The target is methylglyoxal synthase from Eubacteriales, possibly just one domain of it, and the binder is a nanobody. Residues are numbered sequentially along each chain.

Target sequence: MNIGFITHNDKKALMENFCIAYKGILKKHHLYATGMTAKRIEMATGLTVTKFLPGAMGGDKQFQNEITNGGIDMVIFFHSSSFENKTDGMSLEEITRVCDLYNVPLATNIATAESLVMCLDNGDLIR

Starting binder, the first parent sequence: QVQLAESGGGLVQPGGSLRLSCSASGGIFFSFIAGWYRQAPGKQRELVASILEVIVTVTNYADSVKGRFTISRDNVEKRVYLEMNNLKPEDTAVYYCNALDSLGEYWGQGTQVTVSS

Structure prediction before any mutation:
């Protein structure tokens, strides 16, 4: 499956540790992220991550286009709890709308991300 | 404000054992992820062990410590432990406790572990 990762700046450590914890499952799949998020996941886990442009350089549109084209099967988006930390052009509202429109599973917190990854490992997700 | 404090470091001979403890002070905190990192002189900080406890408990270990080290946590006492057995000179480092919740990331000041004959 193709798994997209999105983090706001204050959630990069949380995403990194999540990917370390689930490295054994994630290694079986194709991973996608914007540039800095991808680098952090790669450095922490040794997994290969397909990199989009940085969010400031159109990475958000690349990500959304992959969702609309059926290139992303699941999105994990650890977003800032603060409205003031809408950095890198990655809007929670826009990603939620695109995932809803194309019926793509979306996790916006660590509990939901764990549930999706466990369902994925059990073969319970069909795309 | 949550503060983390490590204890249990010290000098030990090769093959020996130590138990590190990490405690939180400054209020009640809730943590999804706790872990131990280490940094030897002239080297980058590296993950030693992590414990994620959200829906289920997931532990992860650096390959160099698997089978020798065990991470655990006590949610009642708000403590995280690292049991270190069969210690080797290459385990010599400053060990840091780390915890993450939905609001932020927290680090301890570090405790020295020295493995030398």
């Amino acid at each position: 499956m193709n798994i997209g990762f999105i983090t706001h700046n204050d959630k990069k450590a949380l995403m990194e540790n999540f990917c370390i914890a689930y490295k054994g499952i994630l290694k079986k799949h194709h991973l996608y992220a914007t540039g800095m998020t991808a680098k952090r996941i790669e450095m922490a886990t040794g997994l290969t991550v397909t990199k989009f442009l940085p969010g400031a350089m159109g990475g958000d549109k690349q990500f959304q286009n992959e969702i609309t084209n059926g290139g992303i099967d699941m999105v994990i988006f650890f977003h800032s709890s603060s409205f003031e930390n809408k950095t890198d052009g990655m809007s929670l509202e826009e990603i939620t709308r695109v995932c809803d429109l194309y019926n793509v599973p979306l996790a916006t917190n660590i509990a939901t991300a764990e549930s999706l990854v466990m369902c994925l490992d059990n073969g319970d997700l069909i795309r | 404000q949550v503060q983390l404090a490590e204890s249990g470091g010290g000098l030990v001979q090769p093959g020996g054992s130590l138990r590190l403890s990490c405690s939180a002070s400054g209020g009640i905190f809730f943590s999804f992820i706790a872990g131990w990192y280490r940094q030897a002189p002239g080297k980058q900080r590296e993950l030693v062990a992590s414990i994620l406890e959200v829906i289920v408990t997931v532990t992860n270990y650096a390959d160099s410590v698997k089978g020798r080290f065990t991470i655990s946590r006590d949610n009642v006492e708000k403590r995280v432990y690292l049991e270190m057995n069969n210690l080797k000179p290459e385990d010599t480092a400053v060990y840091y406790c780390n915890a993450l919740d939905s609001l932020g990331e927290y680090w301890g000041q570090g405790t020295q572990v020295t493995v030398s004959s």

Every structure and every change in binding described here is a computational model's prediction, not a laboratory observation.

## Trial 1: V56→T

Does V56→T hurt the binder's binding? V56 sits in CDR2, where its side chain rests against M118 of the target.

Result: No, binding is predicted to stay essentially unchanged. T56 keeps the contact with M118 and adds a hydrogen bond to the target's E114. Threonine is about valine's size but carries a hydroxyl, so the new polar contact probably does little more than offset the lost greasiness. The parent sequence stays as it is.

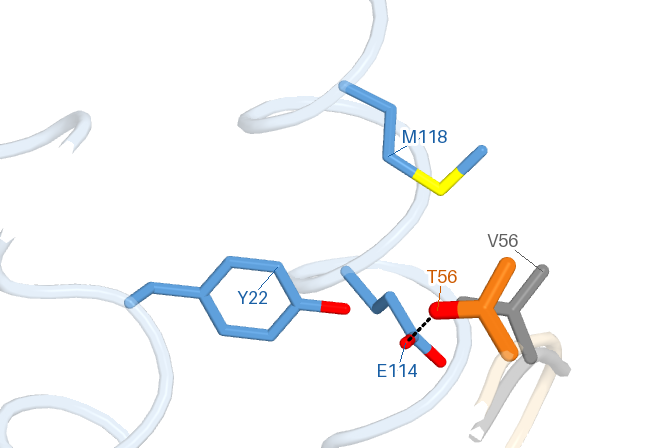
V56→T in close-up, with the old side chain in gray, the new one in orange and target residues Y22, E114 and M118 in blue. In every panel, a dashed line is a polar contact in that particular model; the description keeps to bonds found in a majority of the models.

## Trial 2: L52→N

What is the expected affinity change for the L52→N variant? L52, also in CDR2, packs against A21 of the target.

Result: None to speak of. N52 gives up A21 and forms a hydrogen bond to the target's N17. Nearby, the binder's I33 loses I110 and its V58 loses A21. An amide is polar where leucine is greasy, so a gained hydrogen bond and lost hydrophobic contact plausibly cancel. The parent sequence is kept.

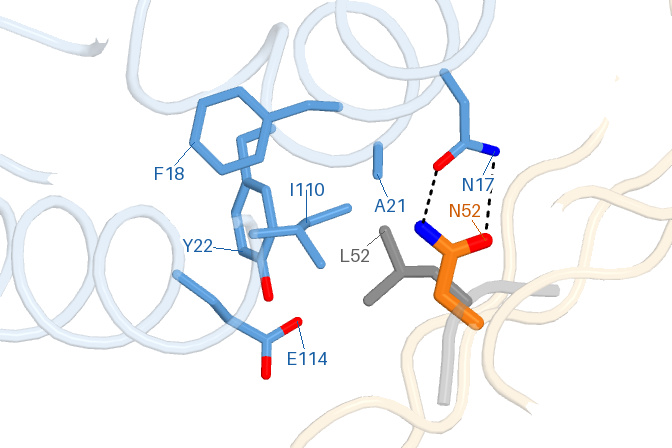
L52→N in close-up, with target residues N17, F18, A21, Y22, I110 and E114.

## Trial 3: I33→L/L52→T

Is I33→L/L52→T expected to be affinity-enhancing or affinity-reducing? In CDR1, I33 touches the target's N17 and I110; in CDR2, L52 packs against A21.

Result: Expected to be reducing. The model does not settle on a reliable placement for this variant, so its new contacts cannot be read. Threonine is smaller and more polar than leucine, which may weaken the hydrophobic contact, but the two edits arrive together and neither can be blamed alone. The parent sequence carries on unchanged.

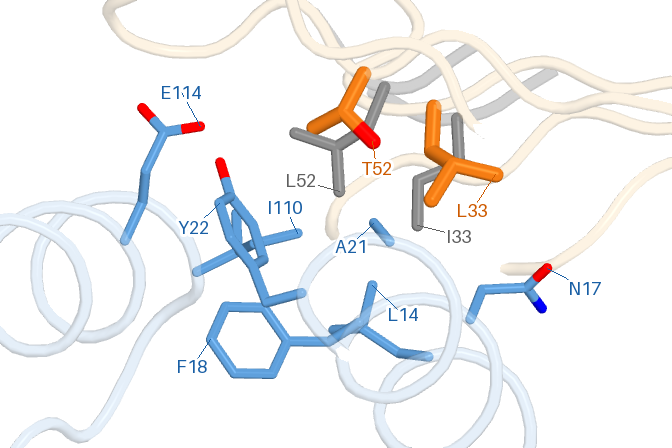
I33→L and L52→T in close-up, with target residues L14, N17, F18, A21, Y22, I110 and E114.

## Trial 4: S50→A/E105→Y

How would you rate S50→A/E105→Y for affinity: positive, negative, or null? S50 in CDR2 only grazes the target's I20, and E105 in CDR3 only grazes A13.

Result: Negative, most likely. Again the predicted placement is too uncertain to yield contacts. Tyrosine is much bulkier than glutamate and lacks its charge, so it may fit poorly beside A13, though the pairing leaves that unproven. Neither edit is carried forward.

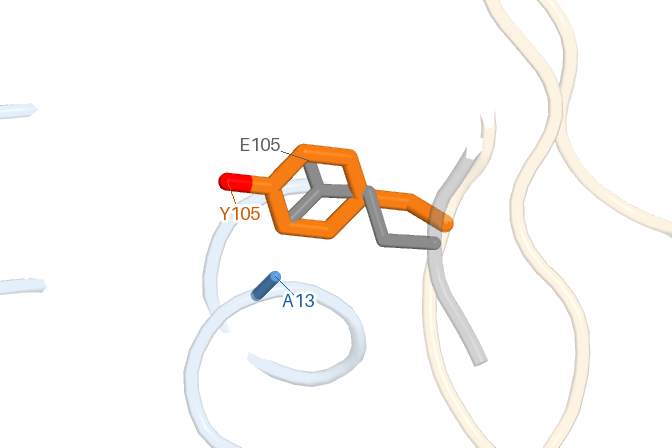
E105→Y in close-up, with target residue A13.

## Trial 5: S50→F

What happens to binding of the target when the binder carries S50→F? The parent still has S50, the small CDR2 residue with only a slight touch on I20.

Result: Binding probably improves. F50 now packs against N17, I20 and A21 of the target. Two neighbors give something up: the binder's I33 loses I110, and its L52 loses A21. This edit stands alone, so the gain belongs to it, and the likely reason is that a large aromatic ring covers hydrophobic surface that serine leaves almost untouched. F50 joins the parent sequence.

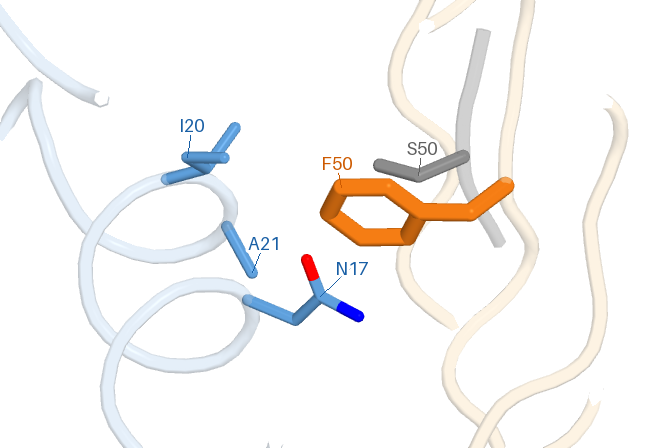
S50→F in close-up, with target residues N17, I20 and A21.

## Trial 6: F50→M/V54→Y

Does F50→M/V54→Y hurt the binder's binding? F50 covers N17, I20 and A21, while V54, further along CDR2, packs against the target's I110 and A111.

Result: Yes, and the predicted loss is large. No dependable arrangement emerges, so the contacts cannot say why. One plausible factor is size: tyrosine is far bulkier than valine and may not fit where V54 sits. Methionine's share of the damage remains unknown. The parent sequence keeps F50 and V54.

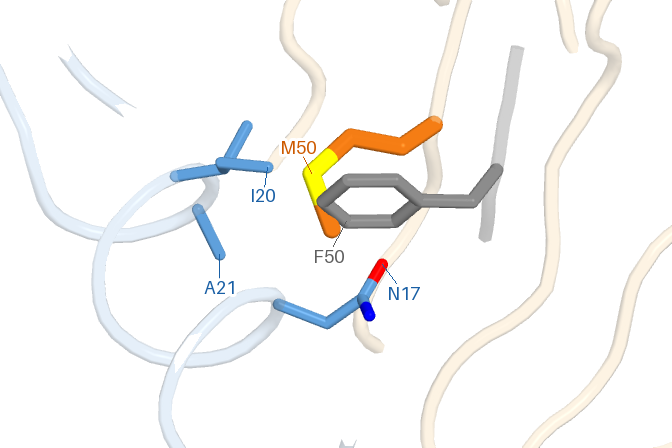
F50→M in close-up, with target residues N17, I20 and A21.

## Trial 7: F50→S/V58→I

What change in affinity is expected for F50→S/V58→I? F50 makes its three contacts with N17, I20 and A21, and V58, near the end of CDR2, packs against A21.

Result: A decrease. S50 is back to grazing I20. I58 holds A21 and adds Y22, and the binder's L52 picks up F18 and A21. These gains evidently do not make up the difference; the likeliest cause is the missing aromatic ring, in keeping with the earlier gain from S50→F. The parent sequence is retained.

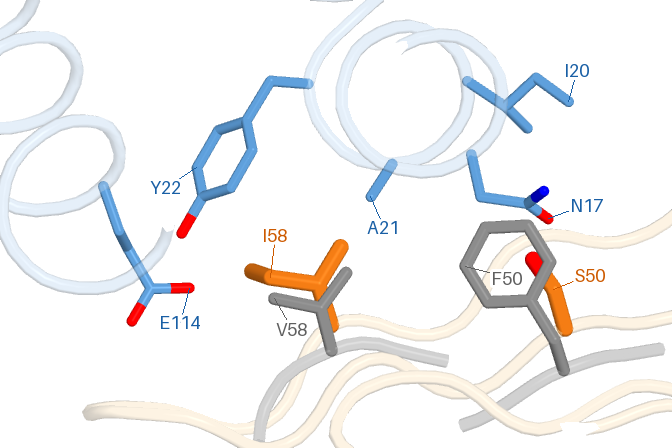
F50→S and V58→I in close-up, with target residues N17, I20, A21, Y22 and E114.

## Trial 8: I55→L

Is I55→L expected to enhance affinity or to reduce it? I55 in CDR2 packs against the target's A111, and its backbone hydrogen-bonds to E114.

Result: Expected to be enhancing. L55 keeps both of those contacts and also packs against E114, S115 and M118. Leucine and isoleucine are equally greasy but branch at different points, so the likely benefit is a side chain shaped to reach more of this surface. L55 enters the parent sequence.

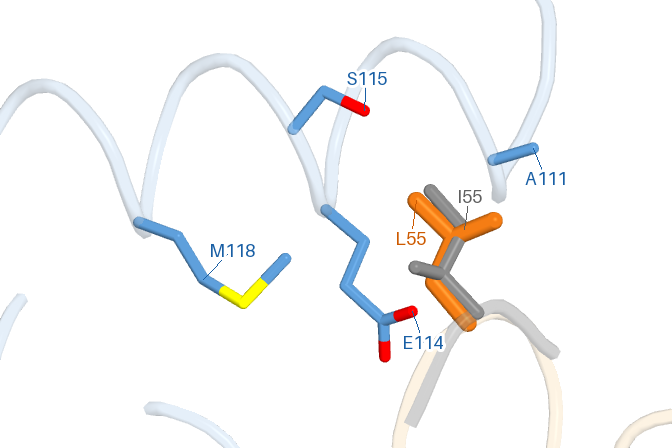
I55→L in close-up, with target residues A111, E114, S115 and M118.

## Trial 9: S102→E

Rate S102→E as positive, negative, or null for affinity. S102 lies in CDR3, where its backbone hydrogen-bonds to S81 of the target.

Result: Null, most likely. E102 forms a salt bridge with the target's K11, along with a backbone hydrogen bond to K11 and a side-chain hydrogen bond to S81. The opposite charges match well, yet no benefit is predicted, and the contacts alone do not explain why. The parent sequence keeps S102.

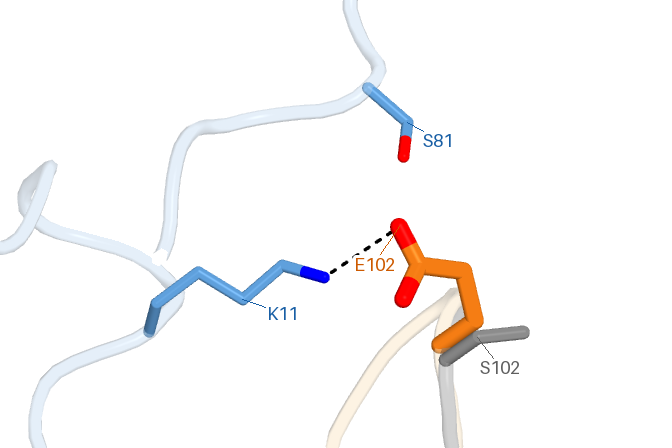
S102→E in close-up, with target residues K11 and S81.

## Trial 10: L55→F/L100→P

What happens to binding when the binder carries L55→F/L100→P? L55 packs against A111, E114, S115 and M118, with its backbone bonded to E114. L100, in CDR3, packs against the target's A13 and L14.

Result: Binding probably deteriorates, by a wide margin. F55 retains A111, E114 and the backbone bond but loses S115 and M118. P100 merely brushes L14 and N17, while the binder's L52 gains I110. Proline is rigid and offers less side chain than leucine, which may cost CDR3 its grip, but the two edits cannot be separated. Both are dropped.

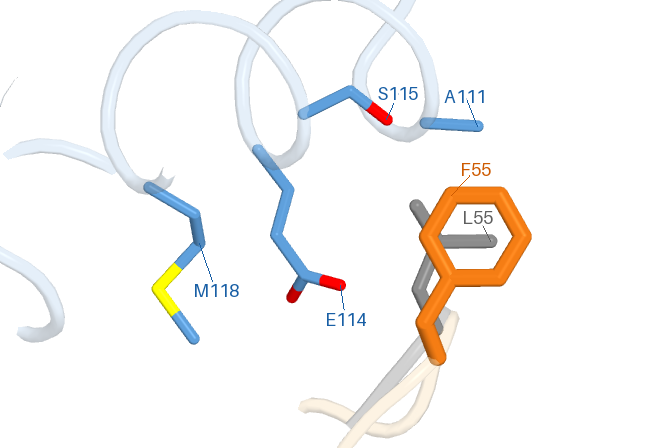
L55→F in close-up, with target residues A111, E114, S115 and M118.

## Trial 11: F32→N/I33→L

Does F32→N/I33→L hurt the binder's binding? These are neighbors in CDR1: F32 packs against the target's I110, and I33 against N17.

Result: Yes, it is predicted to hurt badly. N32 has no lasting contact with the target, whereas L33 still packs against N17 and the binder's L52 gains I110. Replacing an aromatic ring with a small polar amide beside a greasy isoleucine is the probable weak point, though I33→L may contribute. The parent sequence stands.

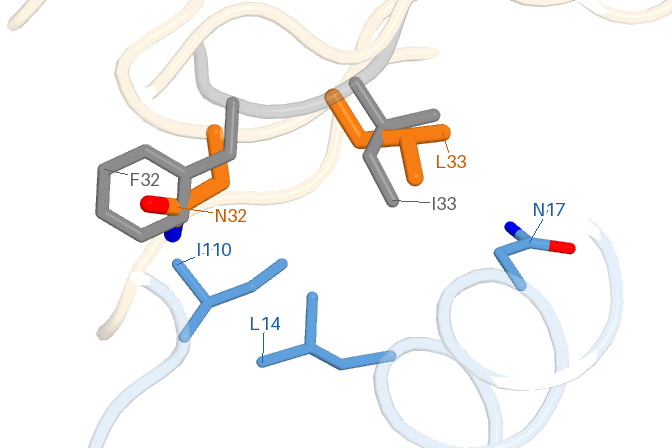
F32→N and I33→L in close-up, with target residues L14, N17 and I110.

## Trial 12: I33→V/L100→V

What is the expected affinity change for I33→V/L100→V? I33 packs against N17, and L100 against A13 and L14.

Result: An increase. Both valines keep the contacts of the residues they replace. Around them, the binder's F32 gains L14 and its E105 gains A13. Valine is slightly smaller and still hydrophobic, so the pair may let neighboring residues settle closer, but which edit matters more is unresolved. V33 and V100 both join the parent sequence.

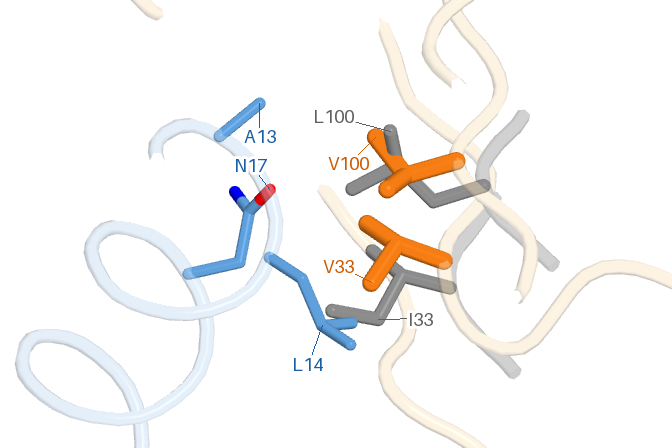
I33→V and L100→V in close-up, with target residues A13, L14 and N17.

## Trial 13: F32→W/L52→A

Is F32→W/L52→A expected to be affinity-enhancing or affinity-reducing? F32 now packs against L14 and I110, while L52 lightly touches A21, Y22, I110 and E114.

Result: Expected to be strongly reducing. The modelled position is not reliable enough to show new contacts. Tryptophan is larger than phenylalanine and alanine much smaller than leucine, so crowding at one site and a gap at the other are both possible. The parent sequence is unchanged.

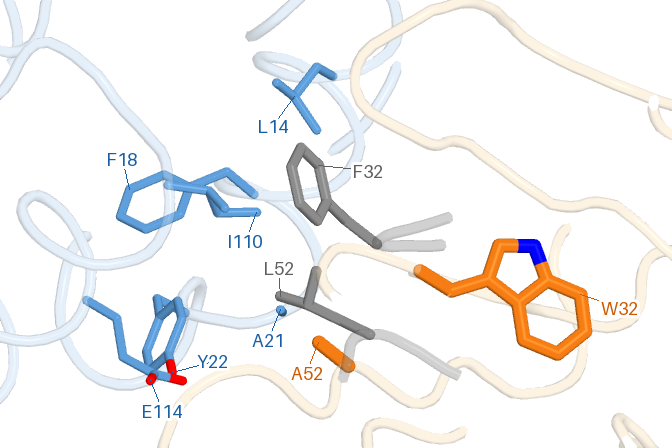
F32→W and L52→A in close-up, with target residues L14, F18, A21, Y22, I110 and E114.

## Trial 14: L52→F/V58→R

Would you rate L52→F/V58→R as positive, negative, or null for affinity? L52 makes only light contacts, and V58 packs against A21 and Y22.

Result: Negative, most likely. F52 gains plenty, packing against N17, F18, A21, Y22 and I110. R58 keeps Y22, and its side chain hydrogen-bonds to the backbone of A21, but the binder's V54 loses a contact with E114. More contact does not bring better predicted binding here; placing a charged arginine where a greasy valine sat may be part of the cost. Neither edit is kept.

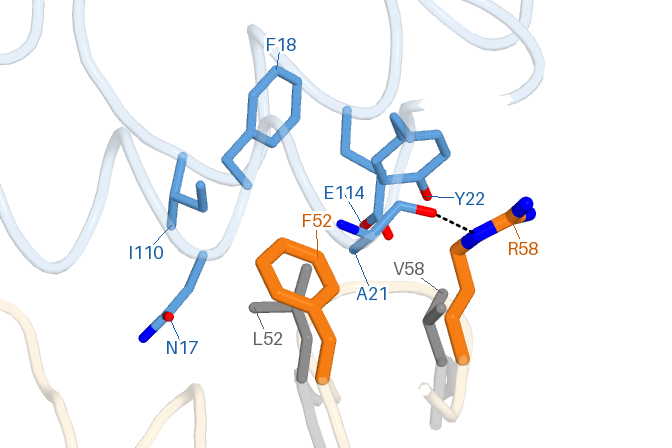
L52→F and V58→R in close-up, with target residues N17, F18, A21, Y22, I110 and E114.

## Trial 15: F50→I

What happens to binding of the target when the binder carries F50→I? F50 still spans N17, I20 and A21.

Result: Binding probably deteriorates. I50 holds I20 and A21 but loses N17. The binder's L52 gains A21 and Y22, and the N60 side chain bonds to the backbone of I20, while V54 loses E114 and S102 loses its backbone bond to S81. With only one edit in play, the drop traces to position 50: isoleucine is greasy too, but smaller and without a ring. F50 stays.

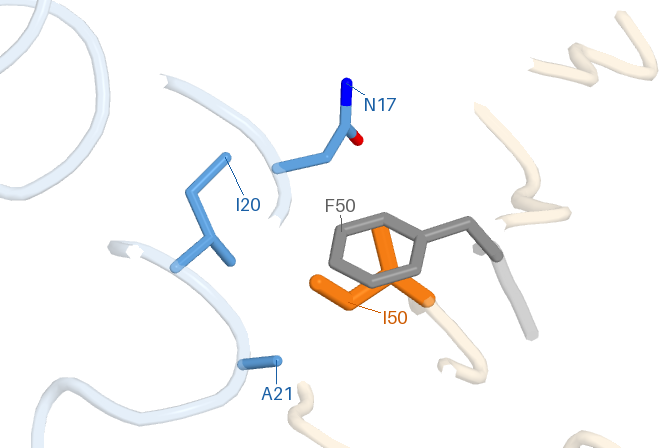
F50→I in close-up, with target residues N17, I20 and A21.

## Trial 16: S31→L/S102→E

Does S31→L/S102→E hurt the binder's binding? S31 in CDR1 has no steady contact with the target, and the backbone of S102 hydrogen-bonds to K11 and S81.

Result: No, it is predicted to help. E102 forms a salt bridge with K11, and L31 still touches nothing steadily. The binder's L52 gains A21 and its V56 gains a backbone bond to E114, while V100 loses A13. Opposite charges at K11 probably help, but S102→E alone made no difference in an earlier parent, so the credit stays shared. L31 and E102 are carried forward.

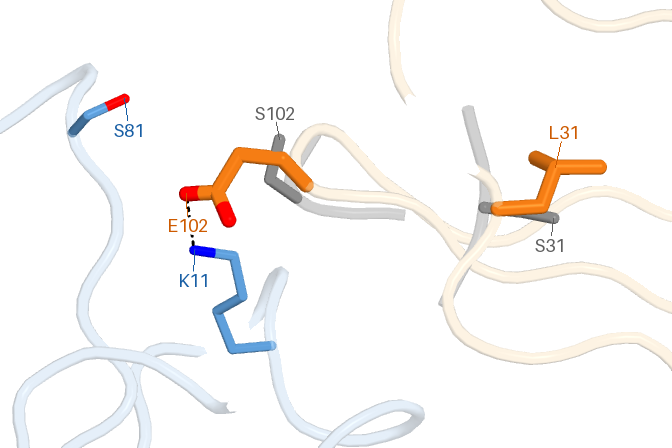
S31→L and S102→E in close-up, with target residues K11 and S81.

## Trial 17: G104→N/E105→Y

What is the expected affinity change for G104→N/E105→Y? Both residues are in CDR3: G104 grazes the target's D10, and E105 packs against A13.

Result: A large decrease. No trustworthy placement comes out, so the contacts give no explanation. Both replacements are bulkier than the originals, and crowding is a reasonable suspicion. The parent sequence keeps G104 and E105.

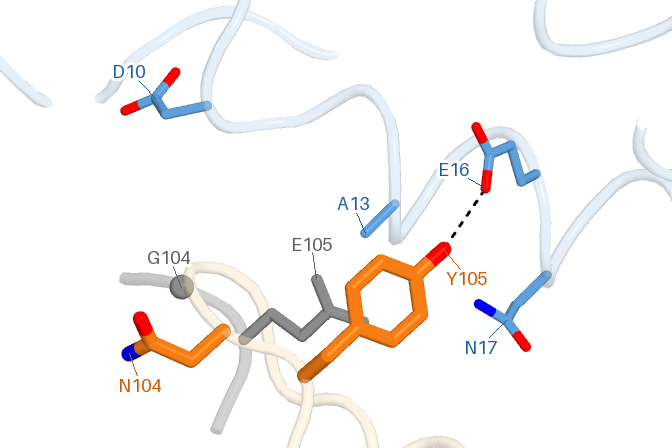
G104→N and E105→Y in close-up, with target residues D10, A13, E16 and N17.

## Trial 18: V54→P/E102→L

Is V54→P/E102→L expected to be affinity-enhancing or affinity-reducing? V54 packs against I110 and A111, and E102 holds its salt bridge with K11.

Result: Expected to be reducing, and heavily so. P54 touches I110 and E114 but no longer A111. L102 has only backbone hydrogen bonds, to K11 and S81, and the binder's V56 loses its backbone bond to E114, though L52 gains I110. Leucine cannot replace glutamate's charge, a likely part of the loss; proline's share is unclear. The parent sequence remains.

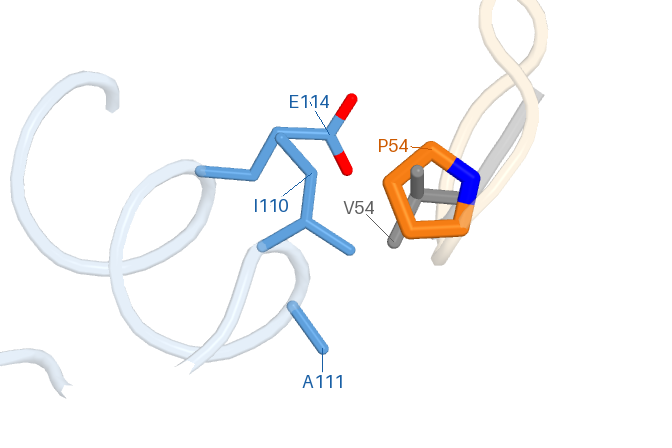
V54→P in close-up, with target residues I110, A111 and E114.

## The final design

The best design is the parent sequence left standing after trial 16, carrying S31→L, I33→V, S50→F, I55→L, L100→V and S102→E. It is predicted to bind far better than the starting binder.

Final sequence: QVQLAESGGGLVQPGGSLRLSCSASGGIFFLFVAGWYRQAPGKQRELVAFILEVLVTVTNYADSVKGRFTISRDNVEKRVYLEMNNLKPEDTAVYYCNAVDELGEYWGQGTQVTVSS

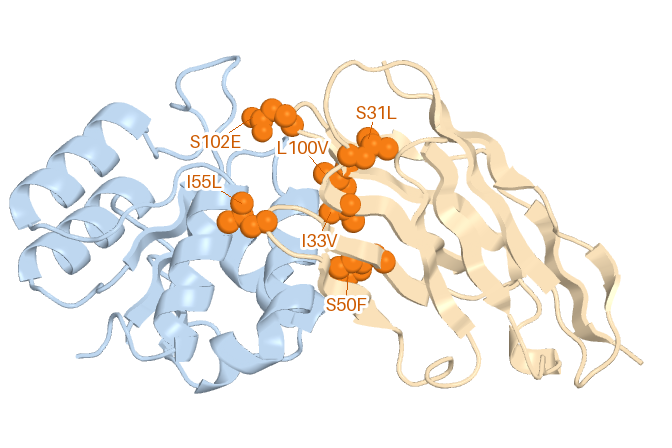
The whole final complex, with the target in pale blue, the binder in pale orange and the side chains that differ from the start as orange spheres.

## What this target wants from a binder

The predictions favor a mostly greasy CDR2 laid against the target's helices. Position 50 gives the clearest lesson: a phenylalanine against N17, I20 and A21 beats serine and isoleucine in single-edit trials. Position 55 favors leucine over isoleucine, also on its own evidence. Position 56 tolerates valine or threonine.

Elsewhere the advice is softer, because edits came in pairs. At position 32, phenylalanine beside L14 and I110 looks worth keeping, since the pairs bringing asparagine or tryptophan both fall far. Valines at 33 and 100 are favored together. Valine is the safer choice at 54 and 58, where every pair that replaces it loses. At position 52, asparagine alone is neutral in the starting binder, while threonine, alanine and phenylalanine appear only in losing pairs, so leucine is a sensible default.

Near K11, the predictions favor an acidic side chain at position 102, though its benefit appears only alongside S31→L. Glutamate at 105 is best left alone, as both pairs that swap in tyrosine lose.

What to avoid, then, is shrinking or removing the ring at position 50, and, with less certainty, proline at 54 or 100 and added bulk at 104 and 105. Nor should contacts simply be counted: phenylalanine at 52 gains many, yet its pair is still predicted to bind worse.